# A minibinder against the fructose transporter subunit IIA

The binder covered a face of the bacterial PTS fructose transporter subunit IIA where exposed loops run beside a partly hydrophobic helix, with arginines at the margins. All structures and binding effects described here were computed, and none was measured.

Target sequence: MSTPLITADLVAVDLDATDRDDATRQLIELLTAAGRVTDADGFHADVRAREAQMATGMPGGVGLPHARSAHVVEPSLAVGKLRQGVDWGAPDGPARLVFLIAAPDGAHGDHLKILAALARRLIHESFRTSLLEASDPATVADIVSREVVVS

Starting binder, 90 residues: MSKKEELIKLLKELRNDKELYYIFWKAEAGKELTEEEKEKYKKAKKKLYKKFKELSKEEIMDVLDIAISMGFFSTEEEIEEYLEFLEEEE

Structure prediction before any mutation:
Amino acid sequence: MSTPLITADLVAVDLDATDRDDATRQLIELLTAAGRVTDADGFHADVRAREAQMATGMPGGVGLPHARSAHVVEPSLAVGKLRQGVDWGAPDGPARLVFLIAAPDGAHGDHLKILAALARRLIHESFRTSLLEASDPATVADIVSREVVVS
Amino acid sequence: MSKKEELIKLLKELRNDKELYYIFWKAEAGKELTEEEKEKYKKAKKKLYKKFKELSKEEIMDVLDIAISMGFFSTEEEIEEYLEFLEEEE
Repeated sequence: MSTPLITADLVAVDLDATDRDDATRQLIELLTAAGRVTDADGFHADVRAREAQMATGMPGGVGLPHARSAHVVEPSLAVGKLRQGVDWGAPDGPARLVFLIAAPDGAHGDHLKILAALARRLIHESFRTSLLEASDPATVADIVSREVVVS
Repeated sequence: MSKKEELIKLLKELRNDKELYYIFWKAEAGKELTEEEKEKYKKAKKKLYKKFKELSKEEIMDVLDIAISMGFFSTEEEIEEYLEFLEEEE
């Protein structure tokens, strides 16, 4: 009986953020409140360091901020539906969906599996649309849990 | 420059090439490519895998974390299988 990757508590369906850092900070606050992150500032620094290597924006209005970090307790995923578009470095425009992927330092393989599984679903417009149309956190969490299979 | 840094530099170059960038995303999504696009994809992947061959397992995992930004979703296991396949063809 493992800790679920995502729960409704880790979803923000109307996230009001001004930039990448602001959006990431708010999602880290959800992870911290849920006991998934032990040092919010430390984890945010780790996410910034990864983002600085190559921005994580994907085509179709998606951002994938992520990091392995000593400040993460369990593999976790926080999701934000942004009220307005925020630049995440994608070539086709700003992000409206943000997936913050957190993994403990020793979970390198699990982190990559989560990243790959999520990215493969996010390429598909139908998956993105189902999330954009969902109005409540529990529905978003259910969709992500069912569709993001990690083997 | 380390071998890992060389591969990261190659990934950045591929991301800045908009045609190749979208070819990678299409291919990884399982979408149809033209014959010309297939050839460009194969050439670019071969360059990437040649560089992966020079890295330790830990270094491969570090690079794959960055490669998601380029639309390259291969797991460590998939990379290792491909490298074995190349050796068998020799």

The binder's first two helices met the target's loops around Met54, Pro59 and Pro91. Its fourth helix lay between target Arg50 and the helix running from Leu112 to Ile123, and binder Phe73 followed in a loop. Each step mutated the running best, initially the starting design, and was compared with it.

## The Met54 loop and the Ala116 helix

In step 1, the L11K/S69L substitutions were predicted to reduce affinity sharply. Binder Ser69 had hydrogen-bonded to target Arg50 and the backbone of Met54 and Ala55, which a leucine side chain cannot do, while binder Leu11 had only grazed Met54. The variant could not be placed reliably, so the loss of those bonds is only a plausible cause.

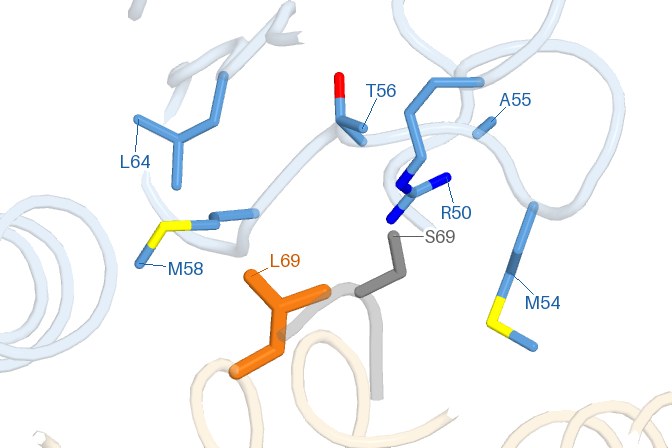
S69L laid onto the earlier pose near target Arg50, Met54 and Ala55, with the old side chain gray, the new one orange and target residues blue. The close-ups each come from a single predicted structure, whose polar contacts are dashed; the discussion ignores those that don't recur across predictions.

With R15Y/E28Q/I66L applied in step 2, predicted binding was greatly reduced. In the first helix, Tyr15 kept the arginine's hydrogen bond to the target's Gly89 backbone but left Met54. Binder Leu66 leaned on target Arg50 instead of Gln53 and Met54, and Gln28 stayed peripheral. The binder shifted, and no one mutation can be blamed.

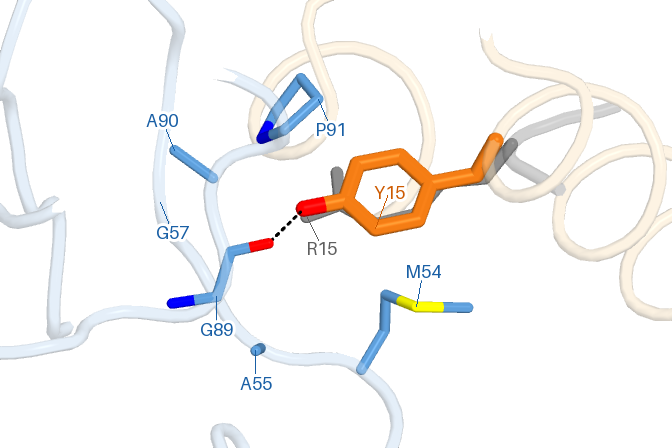
R15Y beside target Met54, Gly57 and Gly89.

Step 3, R15D/F73L, gave a much worse binder in the prediction. No dependable pose emerged. Aspartate cannot donate arginine's hydrogen bond, and leucine offers less surface than Phe73 had spread over target Ala116, Ala119, Arg120 and Ile123, so either change could have mattered.

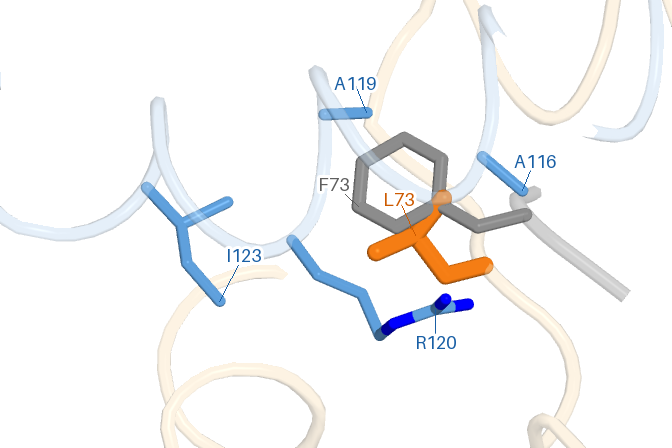
F73L with target Ala116, Ala119, Arg120 and Ile123.

## The edge at Ile123

The K12L/A29V substitutions of step 4 lowered the computed affinity. Binder Leu12 still rested on target Met54, and Val29, in the second helix, on Ile123. Nearby, binder Trp25 lost Ile123 and Tyr22 lost Pro59. The branched valine may have crowded this edge, but the mutated residues' own contacts do not explain the result.

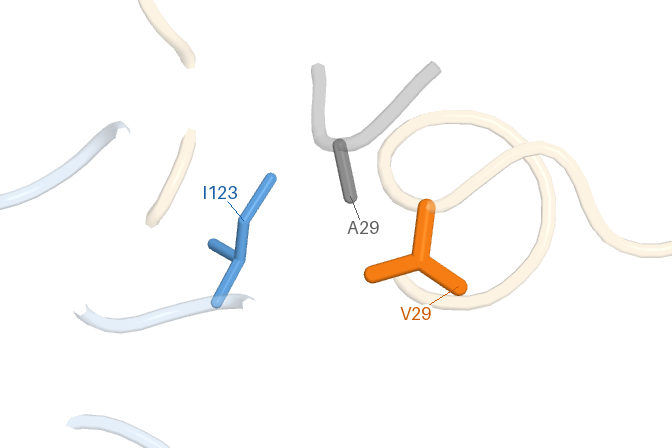
A29V next to target Ile123.

With A29E/E78D in step 5, binding was expected to be weaker. Binder Glu29 only brushed target Ile123 and His124, while the shorter Asp78, in the fifth helix, lost the salt bridge to target Arg120. The pose moved. A carboxylate probably suits an isoleucine neighbour poorly, though the missing bridge could also account for the decline.

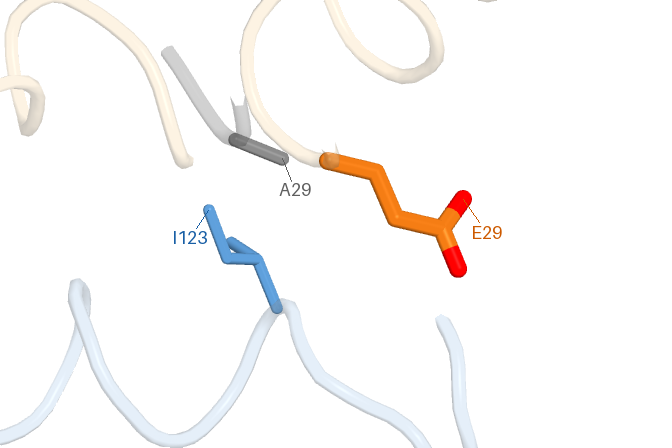
A29E next to target Ile123.

## Around Arg50 and Arg120

Step 6, D65S/I68G/E77D, produced a worse predicted binder. Binder Ser65 retained backbone hydrogen bonds to target Arg50 and His66 but gave up aspartate's salt bridge and side-chain hydrogen bond. Gly68 no longer covered target Leu115 and Ala119, and Asp77 lost a slight contact with Lys113. The fourth helix thus shed both polar and hydrophobic contacts, and glycine may also have loosened it.

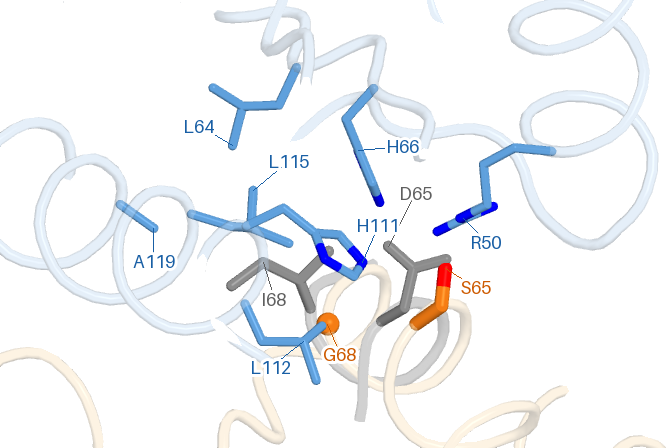
D65S and I68G with target Arg50, His66, Leu115 and Ala119.

In step 7, the E28D/E78R substitutions reduced the modelled affinity. Binder Asp28 remained at the fringe of target Ile123, while Arg78 made no lasting contact. Both replacements of Glu78 had now removed the bridge to target Arg120, suggesting that an acid with enough reach was useful in this pose.

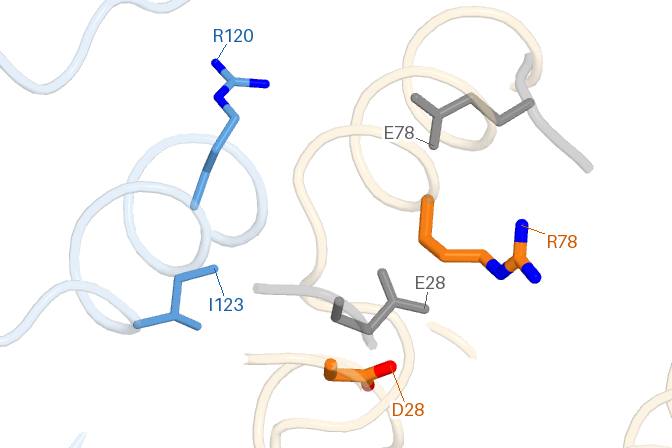
E28D and E78R near target Arg120 and Ile123.

With A29V/D65L/E77L applied in step 8, predicted binding fell steeply. The model found no trustworthy placement. Leucine at binder position 65 cannot pair with target Arg50 as aspartate did, which makes it a suspect, but Val29 and the loss of charge at position 77 may have contributed.

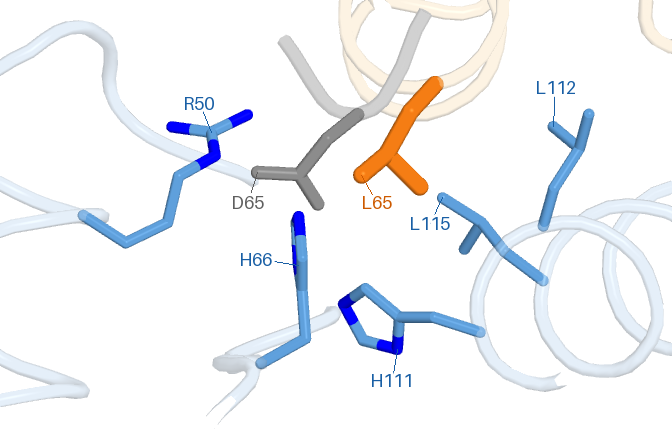
D65L among target Arg50, His66 and His111.

## The binder's loops and flanks

Step 9, R15I/K31D, was computed to give a far worse binder. Ile15 still lay against target Met54 but could not hydrogen-bond to the Gly89 backbone. Binder loop position 31 had no stable contact before or after, so the loss of arginine is the likelier cause.

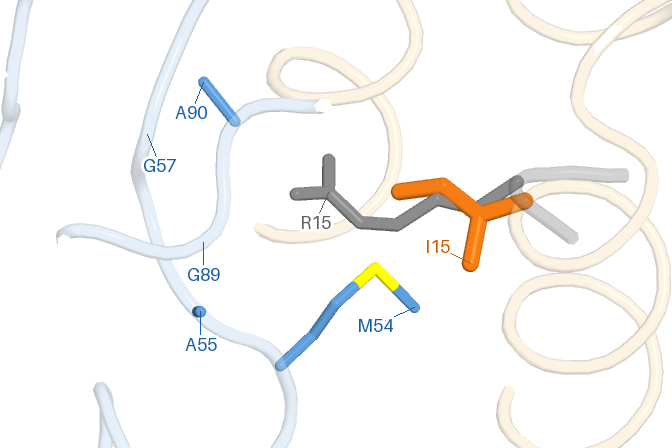
R15I with target Met54, Gly57 and Gly89.

The S74V/E80D substitutions in step 10 enhanced the predicted affinity. Binder loop residue 74 traded a glancing contact with target Arg120 for equally light ones with Leu112 and Ala116, a reasonable setting for valine. Position 80 stayed off the target. Elsewhere, binder Arg15 added hydrogen bonds to the target backbone at Ala55 and Gly57, and Tyr22 to that of Asp92. Those Arg15 bonds had also appeared in weaker variants, so the contacts explain the gain only partly. Both mutations were carried forward in the new running best.

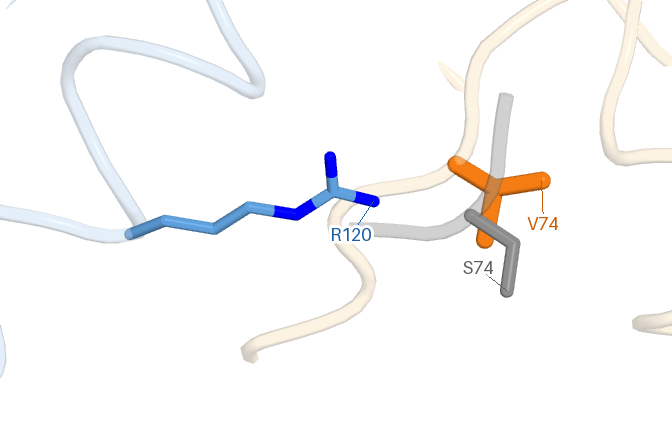
S74V near target Arg120.

With I8F/M61L/F73I in step 11, modelled binding was reduced. Binder Phe8 merely skimmed target Met54. Leu61 lost methionine's contacts with target His108 and scarcely reached Leu112, while Ile73 held Arg120 and Ile123 but not Ala116 or Ala119. The binder shifted, apparently covering the target helix less well.

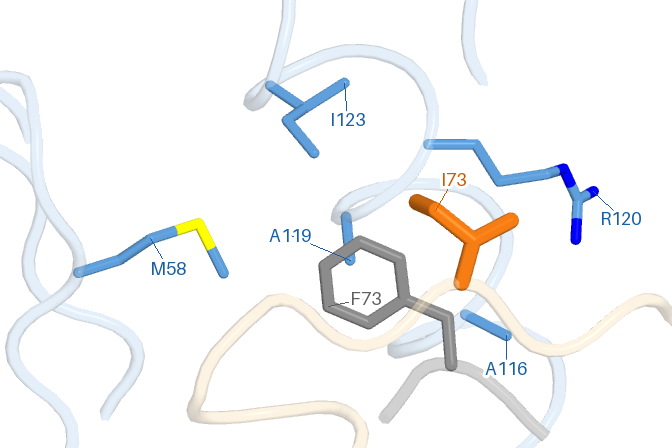
F73I with target Ala116, Ala119, Arg120 and Ile123.

Step 12, E28Q/E89L, yielded a worse binder by prediction. Binder Gln28 grazed target Ile123 as before, and binder position 89 remained clear of the interface. The pose nevertheless changed, and binder Tyr22 left target Pro91 and Asp92. Nothing in the mutated residues' contacts accounts for this.

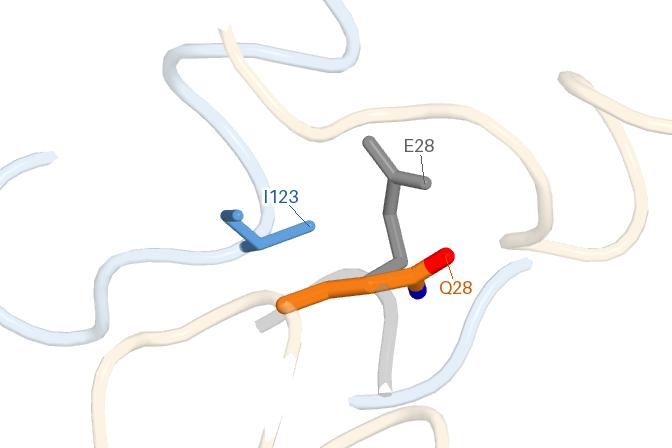
E28Q beside target Ile123.

## The loops from Gln53 to Pro91

In step 13, the K12R/R15K/Y21R substitutions greatly reduced the expected affinity. Binder Arg12 lost lysine's hydrogen bond to the target's Gln53 backbone, Lys15 made no steady contact, and Arg21 abandoned target Pro59 and Pro91. Positive charge alone evidently did not suffice here, and prolines generally pack well against an aromatic ring like the one removed.

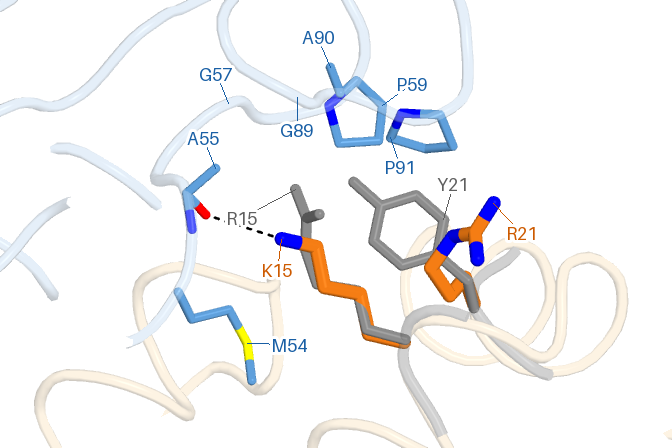
R15K and Y21R with target Met54, Gly57, Pro59, Gly89 and Pro91.

With R15K/F73A applied in step 14, computed binding was much weaker. This time binder Lys15 kept target Met54 and the backbone bonds to Ala55 and Gly57, but missed Gly89. Arginine's broader guanidinium group seems better able to span both loops. However, Ala73 also lost all of phenylalanine's contacts and the pose moved, so the effects cannot be separated.

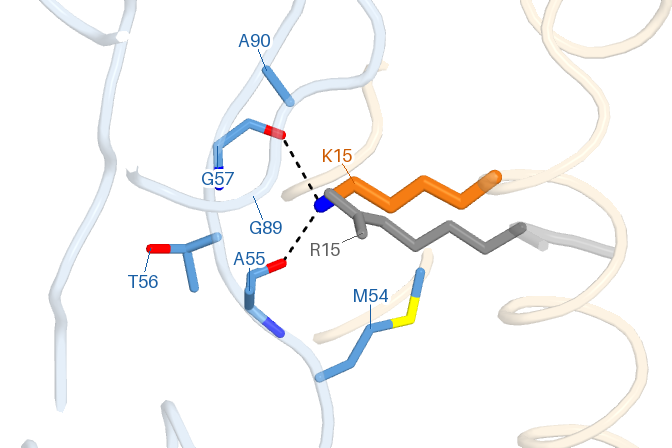
R15K among target Met54, Ala55, Gly57 and Gly89.

Step 15, Y21I/F73Y, gave a poorer predicted binder. Ile21 lost target Pro91 and only just reached Pro59. Binder Tyr73, despite keeping a ring, had no persistent contact in the shifted pose, perhaps because its hydroxyl was awkward on a largely nonpolar patch.

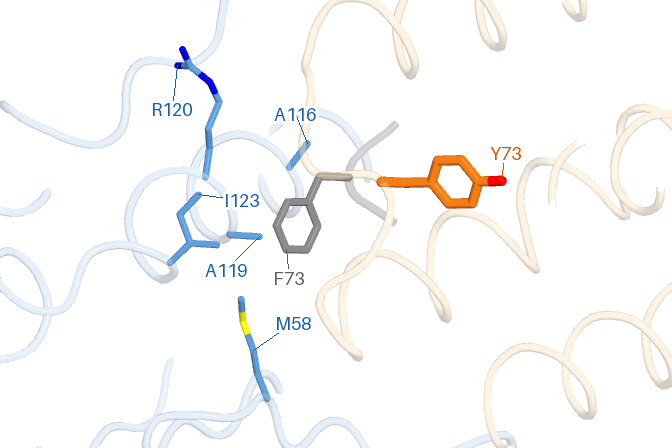
F73Y near target Ala116, Ala119, Arg120 and Ile123.

The K12D/R15M/I66F substitutions of step 16 cut the predicted affinity severely. Binder Phe66 still packed against target Arg50, Gln53 and Met54, although the backbone bond to Arg50 disappeared. Asp12 and Met15 lost their predecessors' hydrogen bonds and kept only faint contacts, again pointing to a need for donors that can reach the target's backbone.

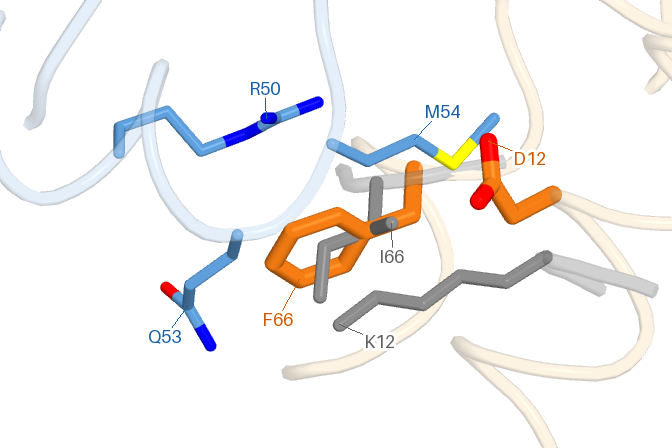
I66F and K12D with target Arg50, Gln53 and Met54.

## Pro59 and the Leu112 patch

With W25I/M61L/L83F applied in step 17, predicted binding was enhanced. Binder Ile25 kept target Pro59 and Ile123 while releasing Met58, and Leu61 packed against His108 alone. In the fifth helix, Phe83 reached target Leu112 and Lys113, where leucine had made no steady contact. The binder settled into a different pose, with Asp65 packing against target Arg50 and His66 but losing its backbone bonds to them. The added hydrophobic coverage is an attractive explanation, although it was not isolated. All three mutations joined the running best.

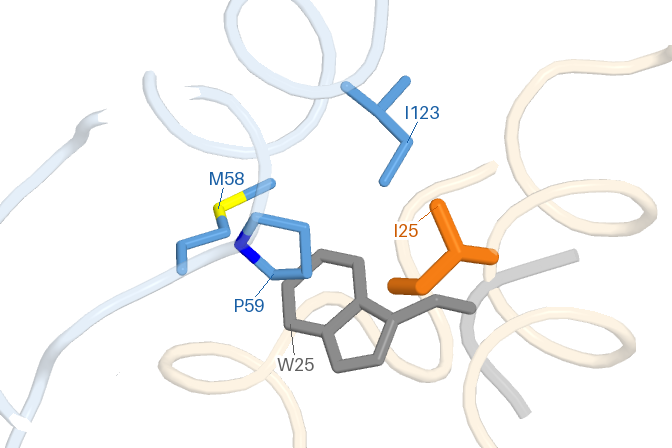
W25I with target Met58, Pro59 and Ile123.

Step 18, L61M/F83M, brought essentially no change in predicted binding. Binder Met61 regained target Leu112, and Met83 covered Leu112 and Lys113 as phenylalanine had. Unless the two effects cancelled, position 61 accepted either side chain and position 83 did not require a ring. The running best was retained.

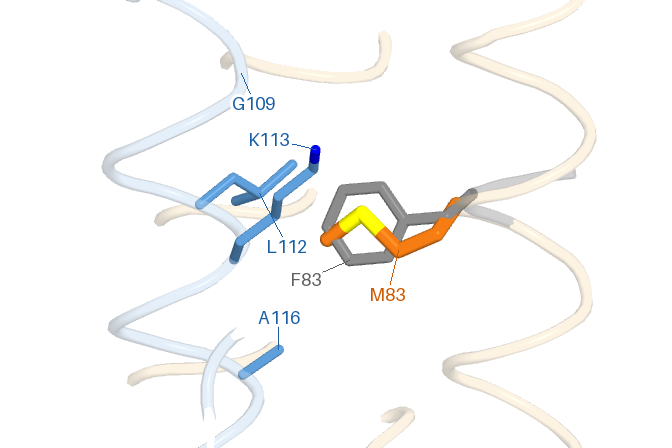
F83M with target Gly109, Leu112, Lys113 and Ala116.

## The complete interface

The best design overall came from step 17 and carried W25I/M61L/S74V/E80D/L83F. It was predicted to bind far better than the start, with a confidently modelled interface.

Final sequence: MSKKEELIKLLKELRNDKELYYIFIKAEAGKELTEEEKEKYKKAKKKLYKKFKELSKEEILDVLDIAISMGFFVTEEEIDEYFEFLEEEE

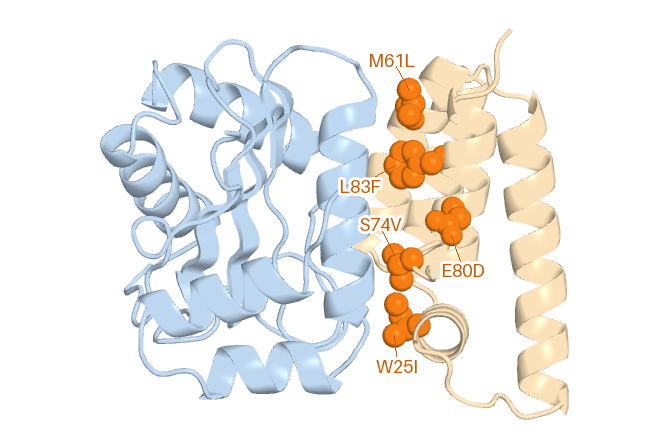
The final complex, with the target pale blue, the binder pale orange and side chains that differ from the start shown as orange spheres.

On the target's loops, the predictions favored binder Arg15, bonding to the backbone of Ala55, Gly57 and Gly89. Every variant that replaced it scored out as a much weaker predicted binder, though each carried other mutations too. They also favored Lys12 against target Gln53 and Met54, and Tyr21 and Tyr22 over the proline-bearing loops.

At the centre, the preferred binder residues were Asp65, pairing with target Arg50 and hydrogen-bonding to His66 and His111, and a small polar Ser69, also bonding to Arg50. Variants with leucine at either position had no reliable pose.

Along the target helix, the predictions favored hydrophobic cover from binder Leu64, Ile68, Val74 and Ile79, with leucine or methionine at 61 and phenylalanine or methionine at 83. Binder Ile25 and a small Ala29 suited target Ile123. Phe73 is best retained, since no variant replacing it improved, although it was not among the final contacts. Acids complemented the target's basic rim, with binder Glu76 finally pairing with Arg120 and Glu87 with Lys113.

The changes to avoid, on these predictions, were removing hydrogen-bond donors from beside the target's loops, stripping side chains from its hydrophobic helix, and placing positive charge opposite Arg120.